User: The target is a Sel1 repeat family protein from the Pseudomonas fluorescens group.

Target sequence: MRVAEWLLDSPRLGDSRNAKHLAGRLLKQPAREGVVAAQSRLGQLMCRECGNARDRRIGQDLLRQAARAGDRRAQQELGLLED

Starting nanobody, numbered sequentially: QVQLQESGGGLVQAGGSLTLSCAVSGLISSLDAVGWFRQAPGKEREFVAAIYLDDGDTYYTDSVKGRFTISRDNAKNTVFLQMNSLKPEDTAVYYCAAARANVFVRPSYPSDYQYWGQGTQVTVSS

Backbone model:
């Protein structure tokens, strides 16, 4: 979890395509295990970086899971998608 | 359409080993994960282990870590559960389950799995 957050939140690394791919891989295990922050960040990444409808749908599902658990990032992100 | 067939259950003494098999047929490319669940009499169904087909990652409930191993044979579309150091507490009906790749699958949530086998009995005697 911490390495993925460092990659995404770094001022120098956070916009890098390689950093986003690595962060996505690192978030998968904690998201599968139900870590709400990992579900939120992975969902956000998949919705924003997706090249297809399937990845967007899975990203939205992750955001809904995190939002039901009270995660504010996920709630805000879903509000933007439902415009 | 996906079908699952379990085999390999039976009676074994405590400390013994069994290997369960789950033969997967049908549209396997639509699946994200295959897992094993178990249900003891009078208890709710519980997660045992899962393997993800895209990356090979495995997940285990704590009570089986170090004793059980989930694996797959890519050539035969079969998922295995090797059970070592069996205890009477492992006695249950074991179910194979498969999850479609259309949602984000959580390995320990039965509701995330759409296909289920009939179950195979494992009985561990003292």
């Amino acid at each position: 979890m911490r390495v993925a957050e460092w990659l995404l939140d770094s001022p120098r690394l956070g916009d890098s395509r390689n950093a986003k791919h690595l962060a996505g891989r690192l978030l998968k295990q904690p998201a599968r295990e139900g870590v709400v922050a990992a579900q939120s960040r992975l969902g956000q990444l998949m919705c924003r970086e997706c090249g297809n409808a399937r990845d967007r749908r899975i990203g939205q599902d992750l955001l809904r899971q995190a939002a039901r658990a009270g995660d504010r990032r996920a709630q805000q992100e879903l509000g933007l998608l439902e415009d | 359409q996906v079908q699952l067939q379990e085999s390999g259950g039976g009676l074994v003494q405590a400390g013994g080993s069994l290997t369960l098999s789950c033969a997967v047929s049908g549209l396997i490319s639509s699946l994200d994960a295959v897992g094993w669940f178990r249900q003891a009499p009078g208890k709710e169904r519980e997660f045992v282990a899962a393997i993800y087909l895209d990356d090979g990652d495995t997940y285990y409930t704590d009570s089986v870590k170090g004793r059980f191993t989930i694996s797959r044979d890519n050539a035969k579309n079969t998922v295995f559960l090797q059970m070592n150091s069996l205890k009477p507490e492992d006695t249950a009906v074991y179910y194979c389950a498969a999850a479609r790749a259309n949602v984000f699958v959580r390995p320990s949530y039965p509701s995330d799995y759409q296909y289920w086998g009939q179950g195979t009995q494992v009985t561990v005697s003292s």

Reply: All structures and binding effects here are predicted by computer, not measured in a laboratory.

User: What does the first trial, Y to F at nanobody position 52, do?

Reply: It gives a better predicted binder, which becomes the parent. Both rings rest against target R32 from CDR2, so the contacts don't explain the gain from dropping the hydroxyl.

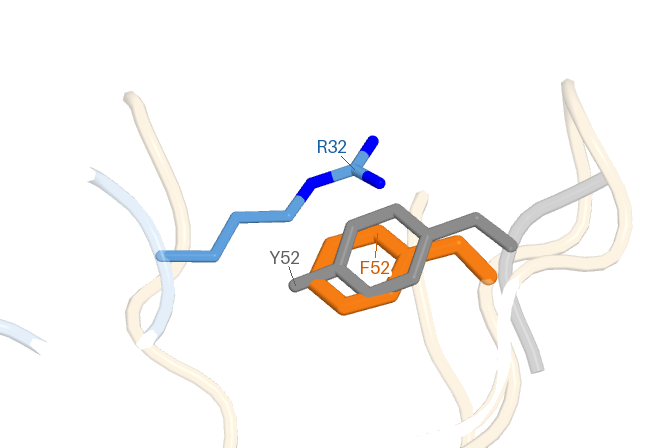
Position 52, Y to F, beside target R32, with old side chains gray, new ones orange and target residues blue. Only one of the repeated predictions is pictured each time, with dashes for its possible hydrogen bonds; the description keeps to bonds found in a majority of the models.

User: What about F to Y at position 52, V to G at 103 and R to V at 106?

Reply: Binding is far less likely, by the model, and no reliable pose emerges. In the parent's CDR3, V103 grazes target I58 and D61, while R106 lies against target Q65. The starting design docks with Y52, so shortening these CDR3 side chains probably contributes.

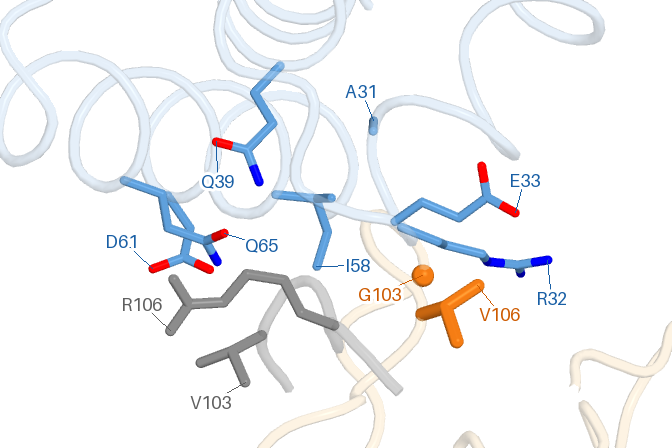
Swaps at 103 and 106 on the parent's pose, near target I58, D61 and Q65.

User: And F to Q at position 52, Y to E at 59 and V to W at 105?

Reply: This is a much poorer predicted binder, with no clear placement. It loses the rings of F52 and Y59, both of which cover target R32. Y59 also hydrogen-bonds to that arginine and meets target Q29 and E33, where a glutamate might be repelled.

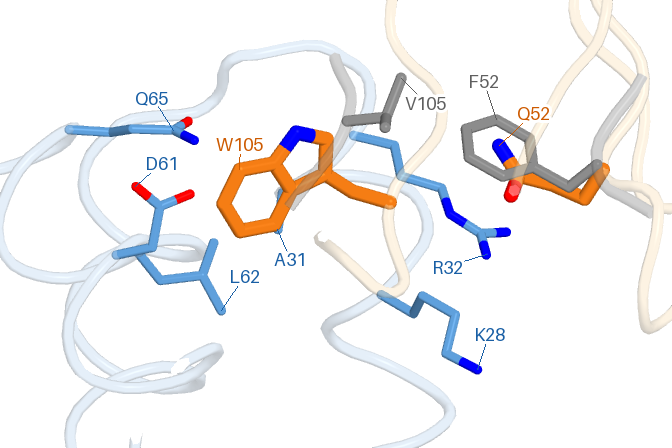
Swaps at 52 and 105 on the parent's pose, near target K28, R32 and Q65.

User: Next is F to S at position 52, D to N at 55 and F to Y at 104.

Reply: Expect a far weaker binder, which the model cannot dock convincingly. The parent's D55 forms salt bridges with target K28 and R32, which neutral asparagine cannot. Its F104 nestles among target A31, R32, L42, I58 and L62, a largely nonpolar patch that may not suit a hydroxyl.

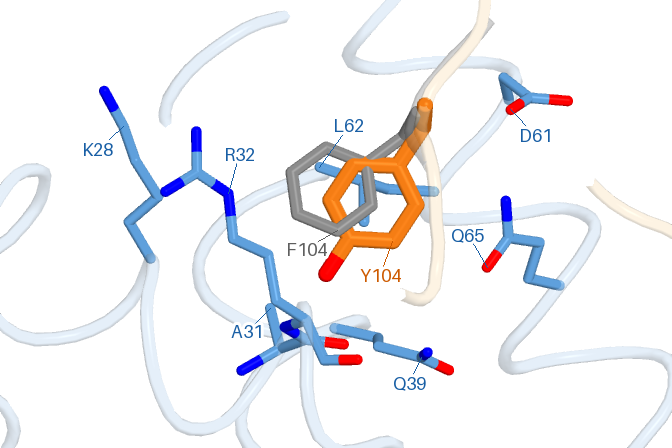
Position 104, F to Y, on the parent's pose, near target A31, R32 and L62.

User: How about D to H at position 55, D to Y at 57 and A to W at 101?

Reply: The predicted binder is much poorer and lacks a dependable pose. Both aspartates pair with target R32 in the parent, so losing their charge may hurt. Tryptophan could also crowd target R54 and I58, which A101 just brushes.

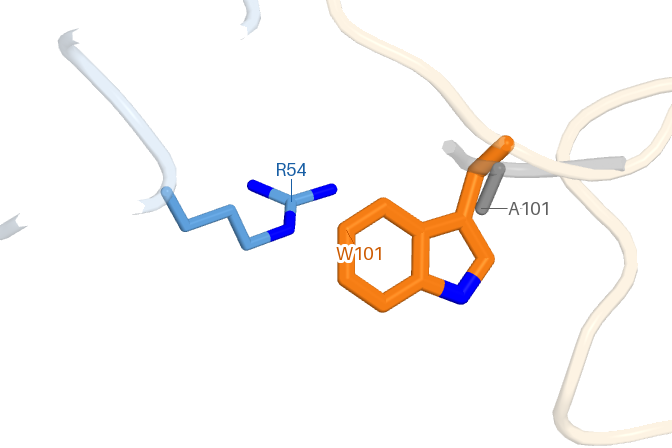
Position 101, A to W, on the parent's pose, beside target R54.

User: What follows from N to P at position 102, S to R at 108 and Y to A at 109?

Reply: A far better predicted binder, and the new parent. Where N102 only skims target I58, P102 presses against target R57. R108 forms a salt bridge with target E33 that serine lacks, while position 109 makes no lasting contact either way.

Elsewhere, nanobody D32 gains a salt bridge with target R54, and A101 settles against target I58. Proline may stiffen CDR3 helpfully, but no swap is isolated.

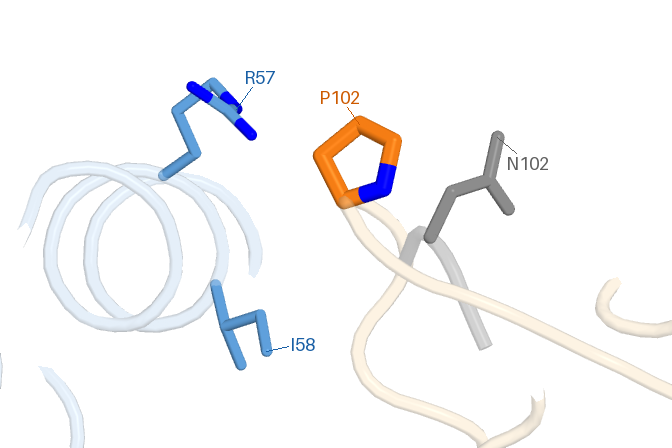
Position 102, N to P, beside target R57 and I58.

User: Now Y to K at position 59, P to I at 102 and R to F at 108?

Reply: The model finds this far less likely to bind and offers no trustworthy pose. Phenylalanine cannot keep the salt bridge to target E33, and isoleucine lacks proline's backbone constraint. Lysine replaces Y59's ring with a positive charge near target R32, plausibly a further cost.

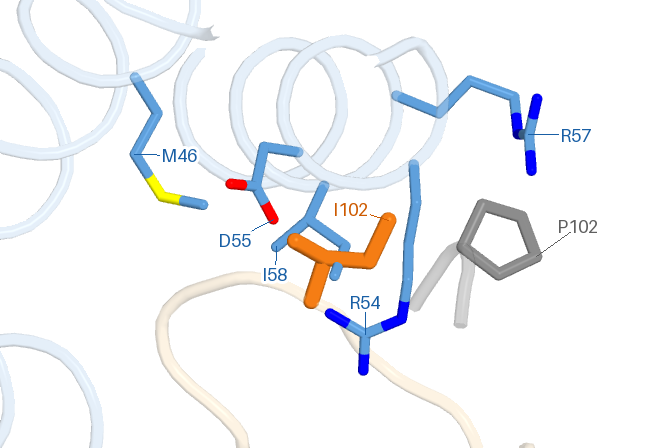
Position 102, P to I, on the parent's pose, near target R54, R57 and I58.

User: What about D to W at position 32, D to E at 55 and V to D at 105?

Reply: It is expected to be a much weaker binder, with its placement unresolved. Tryptophan removes the CDR1 charge that pairs with target R54. The other swaps lengthen an acid bridging to target R32 and add one where valine scarcely reaches it, so extra negative charge does not rescue this combination.

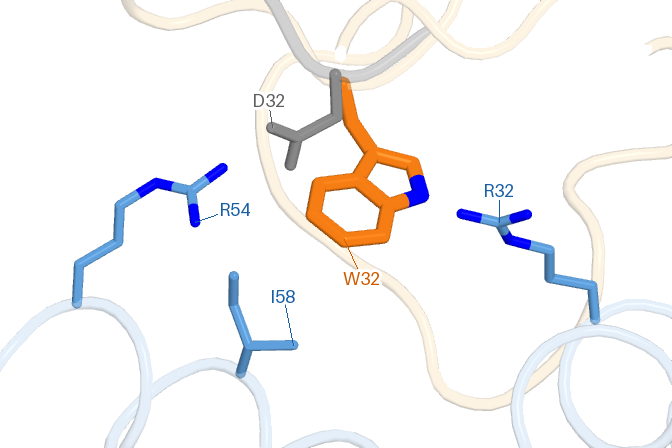
Position 32, D to W, on the parent's pose, near target R54 and I58.

User: And P to N at position 102, R to S at 108 and S to R at 111?

Reply: This is a poorer predicted binder. N102 only grazes target R57 and I58, S108 loses target E33, and position 111 stays off the interface. Nanobody D32's bridge to target R54 and A101's contact with target I58 also vanish. That mirrors the sixth trial, suggesting that P102, R108 or both support these neighboring contacts.

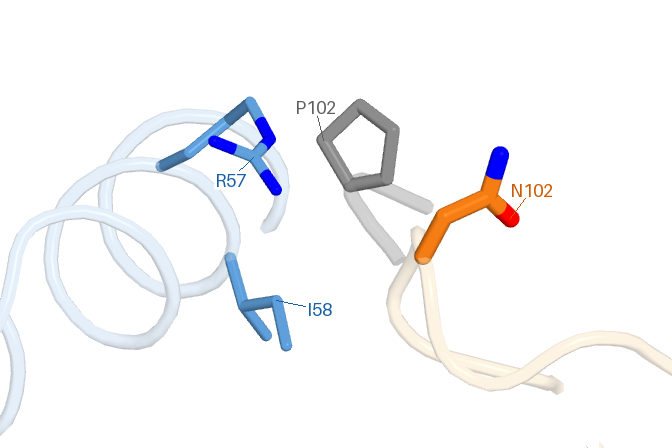
Position 102, P to N, beside target R57 and I58.

User: Next, F to Y at position 52, P to A at 102 and F to L at 104.

Reply: By the model, it is much less likely to bind, and its pose is uncertain. Alanine gives up the proline ring against target R57. Leucine stays nonpolar but may fill F104's patch, around target I58 and L62, less completely.

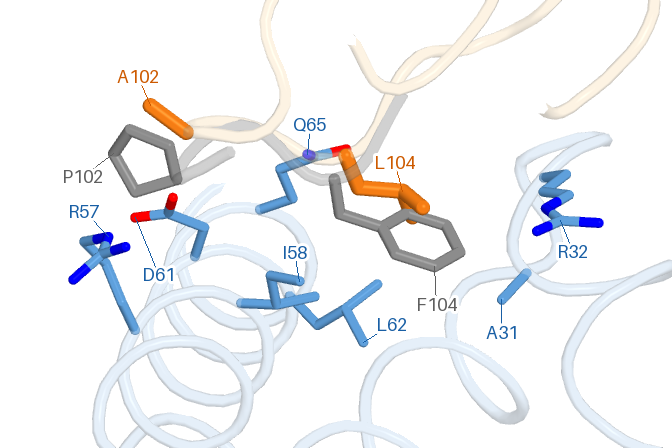
Swaps at 102 and 104, near target R57, I58 and L62.

User: How does F to L at position 52, P to N at 102 and P to A at 107 fare?

Reply: It is a far poorer predicted binder, without a credible pose. F52 and P107 both lean on target R32 in the parent. Other designs dock with N102, so changing the cover around that arginine probably adds to the damage.

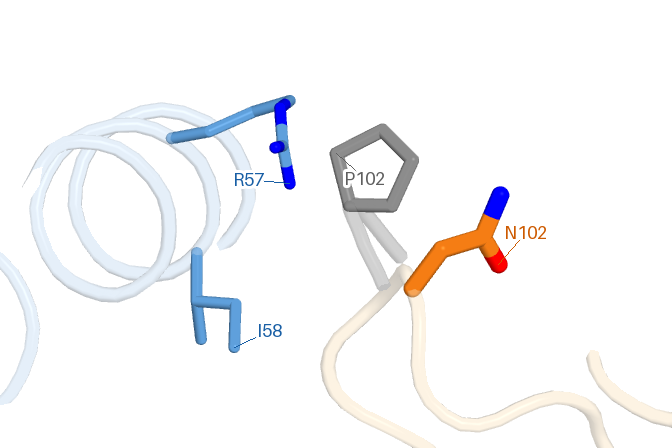
Position 102, P to N, with target R57 and I58.

User: What about D to Y at position 32, V to W at 105 and P to T at 107?

Reply: A much weaker binder is expected, and no docking is convincing. The swaps remove the acid facing target R54 and the proline against target R32, while adding bulk where V105 hardly touches. Any could be responsible.

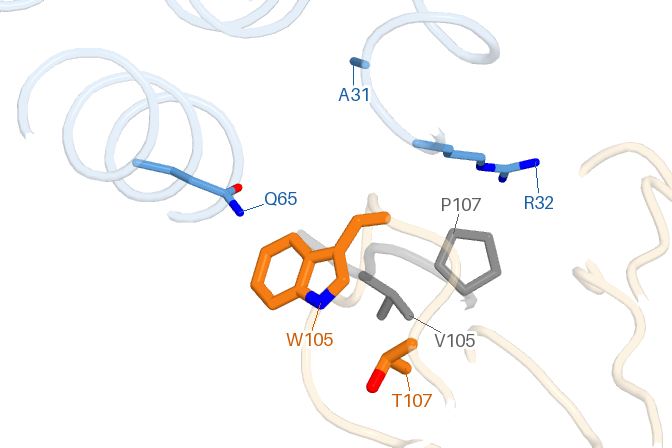
Swaps at 105 and 107, near target A31, R32 and Q65.

User: And R to G at position 100, V to Y at 103 and S to A at 111?

Reply: This is more likely to bind, by the model, and becomes the parent. Y103 lies against target D61, which the smaller valine only brushes. Positions 100 and 111 have no stable contact before or after.

The backbone of nanobody S30 now hydrogen-bonds to target R54, and R108 fits closer against target E33. Tyrosine's reach may help, as may losing a positive charge near an arginine-rich surface, but their shares are unknown.

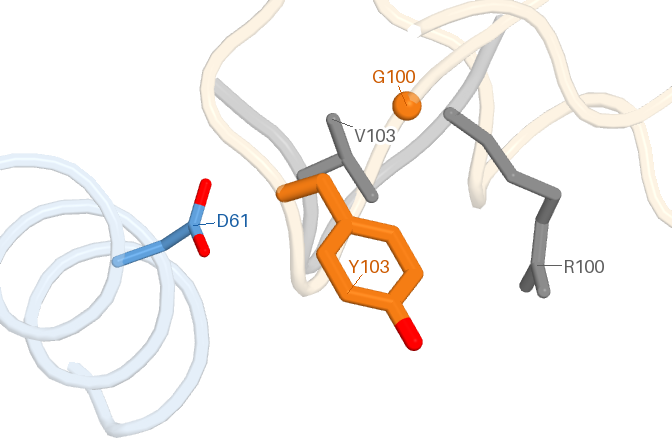
Swaps at 100 and 103, with target D61.

User: Now F to H at position 52, D to E at 54 and D to N at 112?

Reply: The result is a much poorer predicted binder with no settled pose. Nanobody D54 bridges to target K28 and R32, and the longer glutamate may misplace that charge. Histidine makes the ring beside target R32 more polar, while D112 has only a glancing contact with target Q65 to lose.

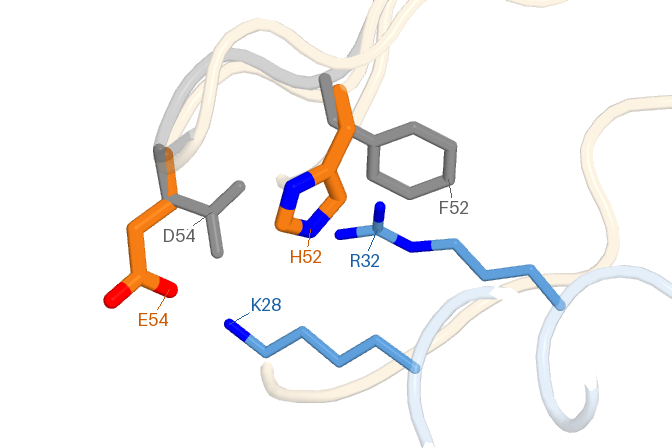
Swaps at 52 and 54 on the parent's pose, beside target K28 and R32.

User: What of D to Y at position 32, F to V at 52 and A to S at 101?

Reply: It is expected to be a far weaker binder, though it still docks. Y32 trades the salt bridge with target R54 for a hydrogen bond and packing against R54 and I58. V52 still meets target R32, but S101 loses alanine's hold on target R54 and I58.

Nanobody D54 also loses its salt bridges and S30 its hydrogen bond. New contacts from Y59 to target Q29 and R106 to target R32 apparently cannot compensate.

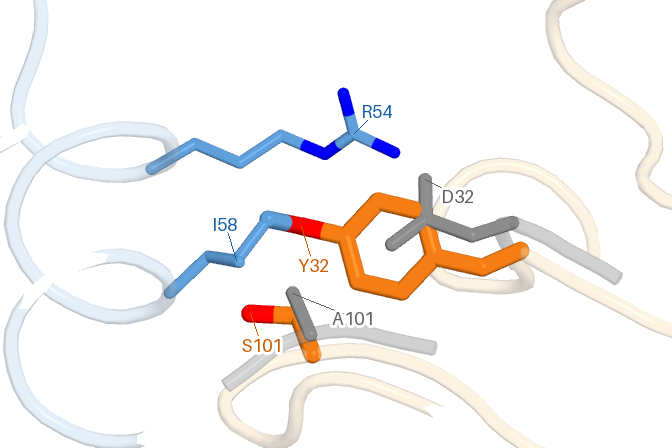
Swaps at 32 and 101, beside target R54 and I58.

User: Next is S to G at position 30, A to V at 101 and V to S at 105.

Reply: Binding becomes far less likely in the model, leaving the pose in doubt. S30 bonds to target R54 through its backbone, which glycine might loosen. Valine may be too bulky where A101 fits against target R54 and I58.

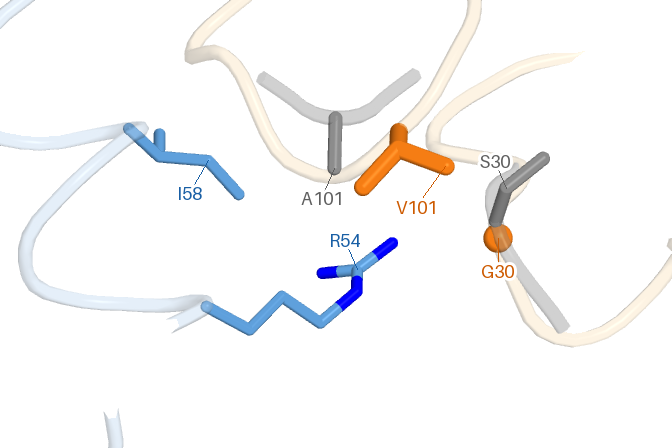
Swaps at 30 and 101 on the parent's pose, beside target R54 and I58.

User: And F to R at position 52, D to G at 54 and P to R at 102?

Reply: This makes a far poorer predicted binder that cannot be placed reliably. Arginines replace residues touching target R32 and R57, and the acid pairing with target K28 and R32 disappears. Charge repulsion is a plausible cause.

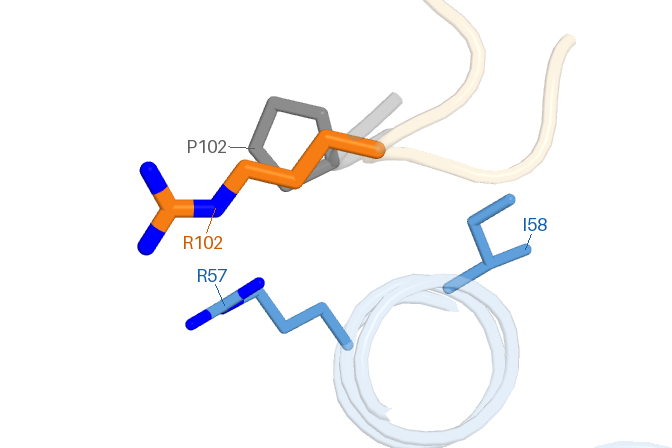
Position 102, P to R, on the parent's pose, beside target R57 and I58.

User: What about S to P at position 30, D to S at 32 and R to D at 106?

Reply: Expect a much weaker binder, again without a firm pose. Serine cannot keep the salt bridge to target R54, and proline may distort the backbone that bonds to it. R106 only skirts target A31, R32, Q39 and Q65, so its contacts say little about reversing its charge.

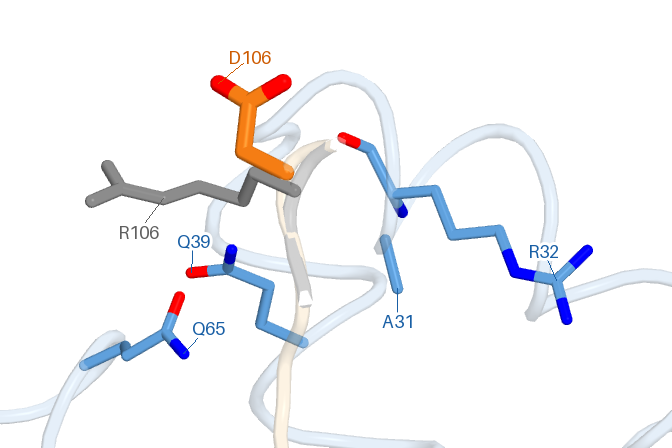
Position 106, R to D, on the parent's pose, near target R32, Q39 and Q65.

User: Which design is best overall, and what does this target want?

Reply: The best is the thirteenth trial's, a far better predicted binder than the start, with a moderately confident interface. It carries F52, G100, P102, Y103, R108, A109 and A111.

Final sequence: QVQLQESGGGLVQAGGSLTLSCAVSGLISSLDAVGWFRQAPGKEREFVAAIFLDDGDTYYTDSVKGRFTISRDNAKNTVFLQMNSLKPEDTAVYYCAAAGAPYFVRPRAPADYQYWGQGTQVTVSS

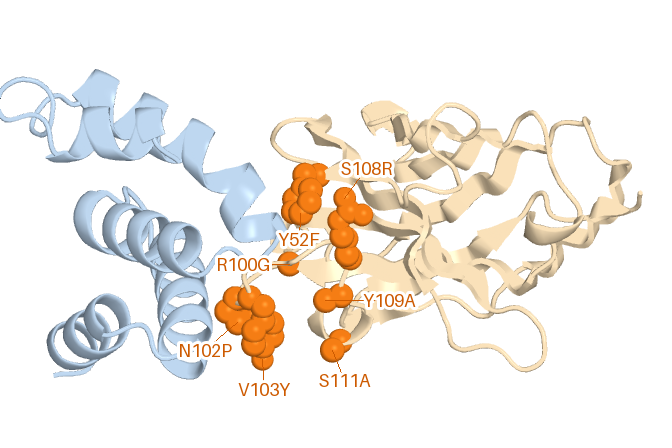
The final complex, with the target pale blue, the nanobody pale orange and side chains differing from the start as orange spheres.

The predictions favor surrounding target R32 with nanobody aspartates at 54, 55 and 57 and the rings of F52, Y59 and P107. They favor F104 in the nonpolar patch, D32 and a small A101 against target R54, P102 against target R57, Y103 against target D61, and R108 opposite target E33.

They disfavor combinations that strip those acids or rings, enlarge position 101, or put positive charges against the target's arginines. Only F52 is tested alone, so the other preferences are inferred from grouped swaps.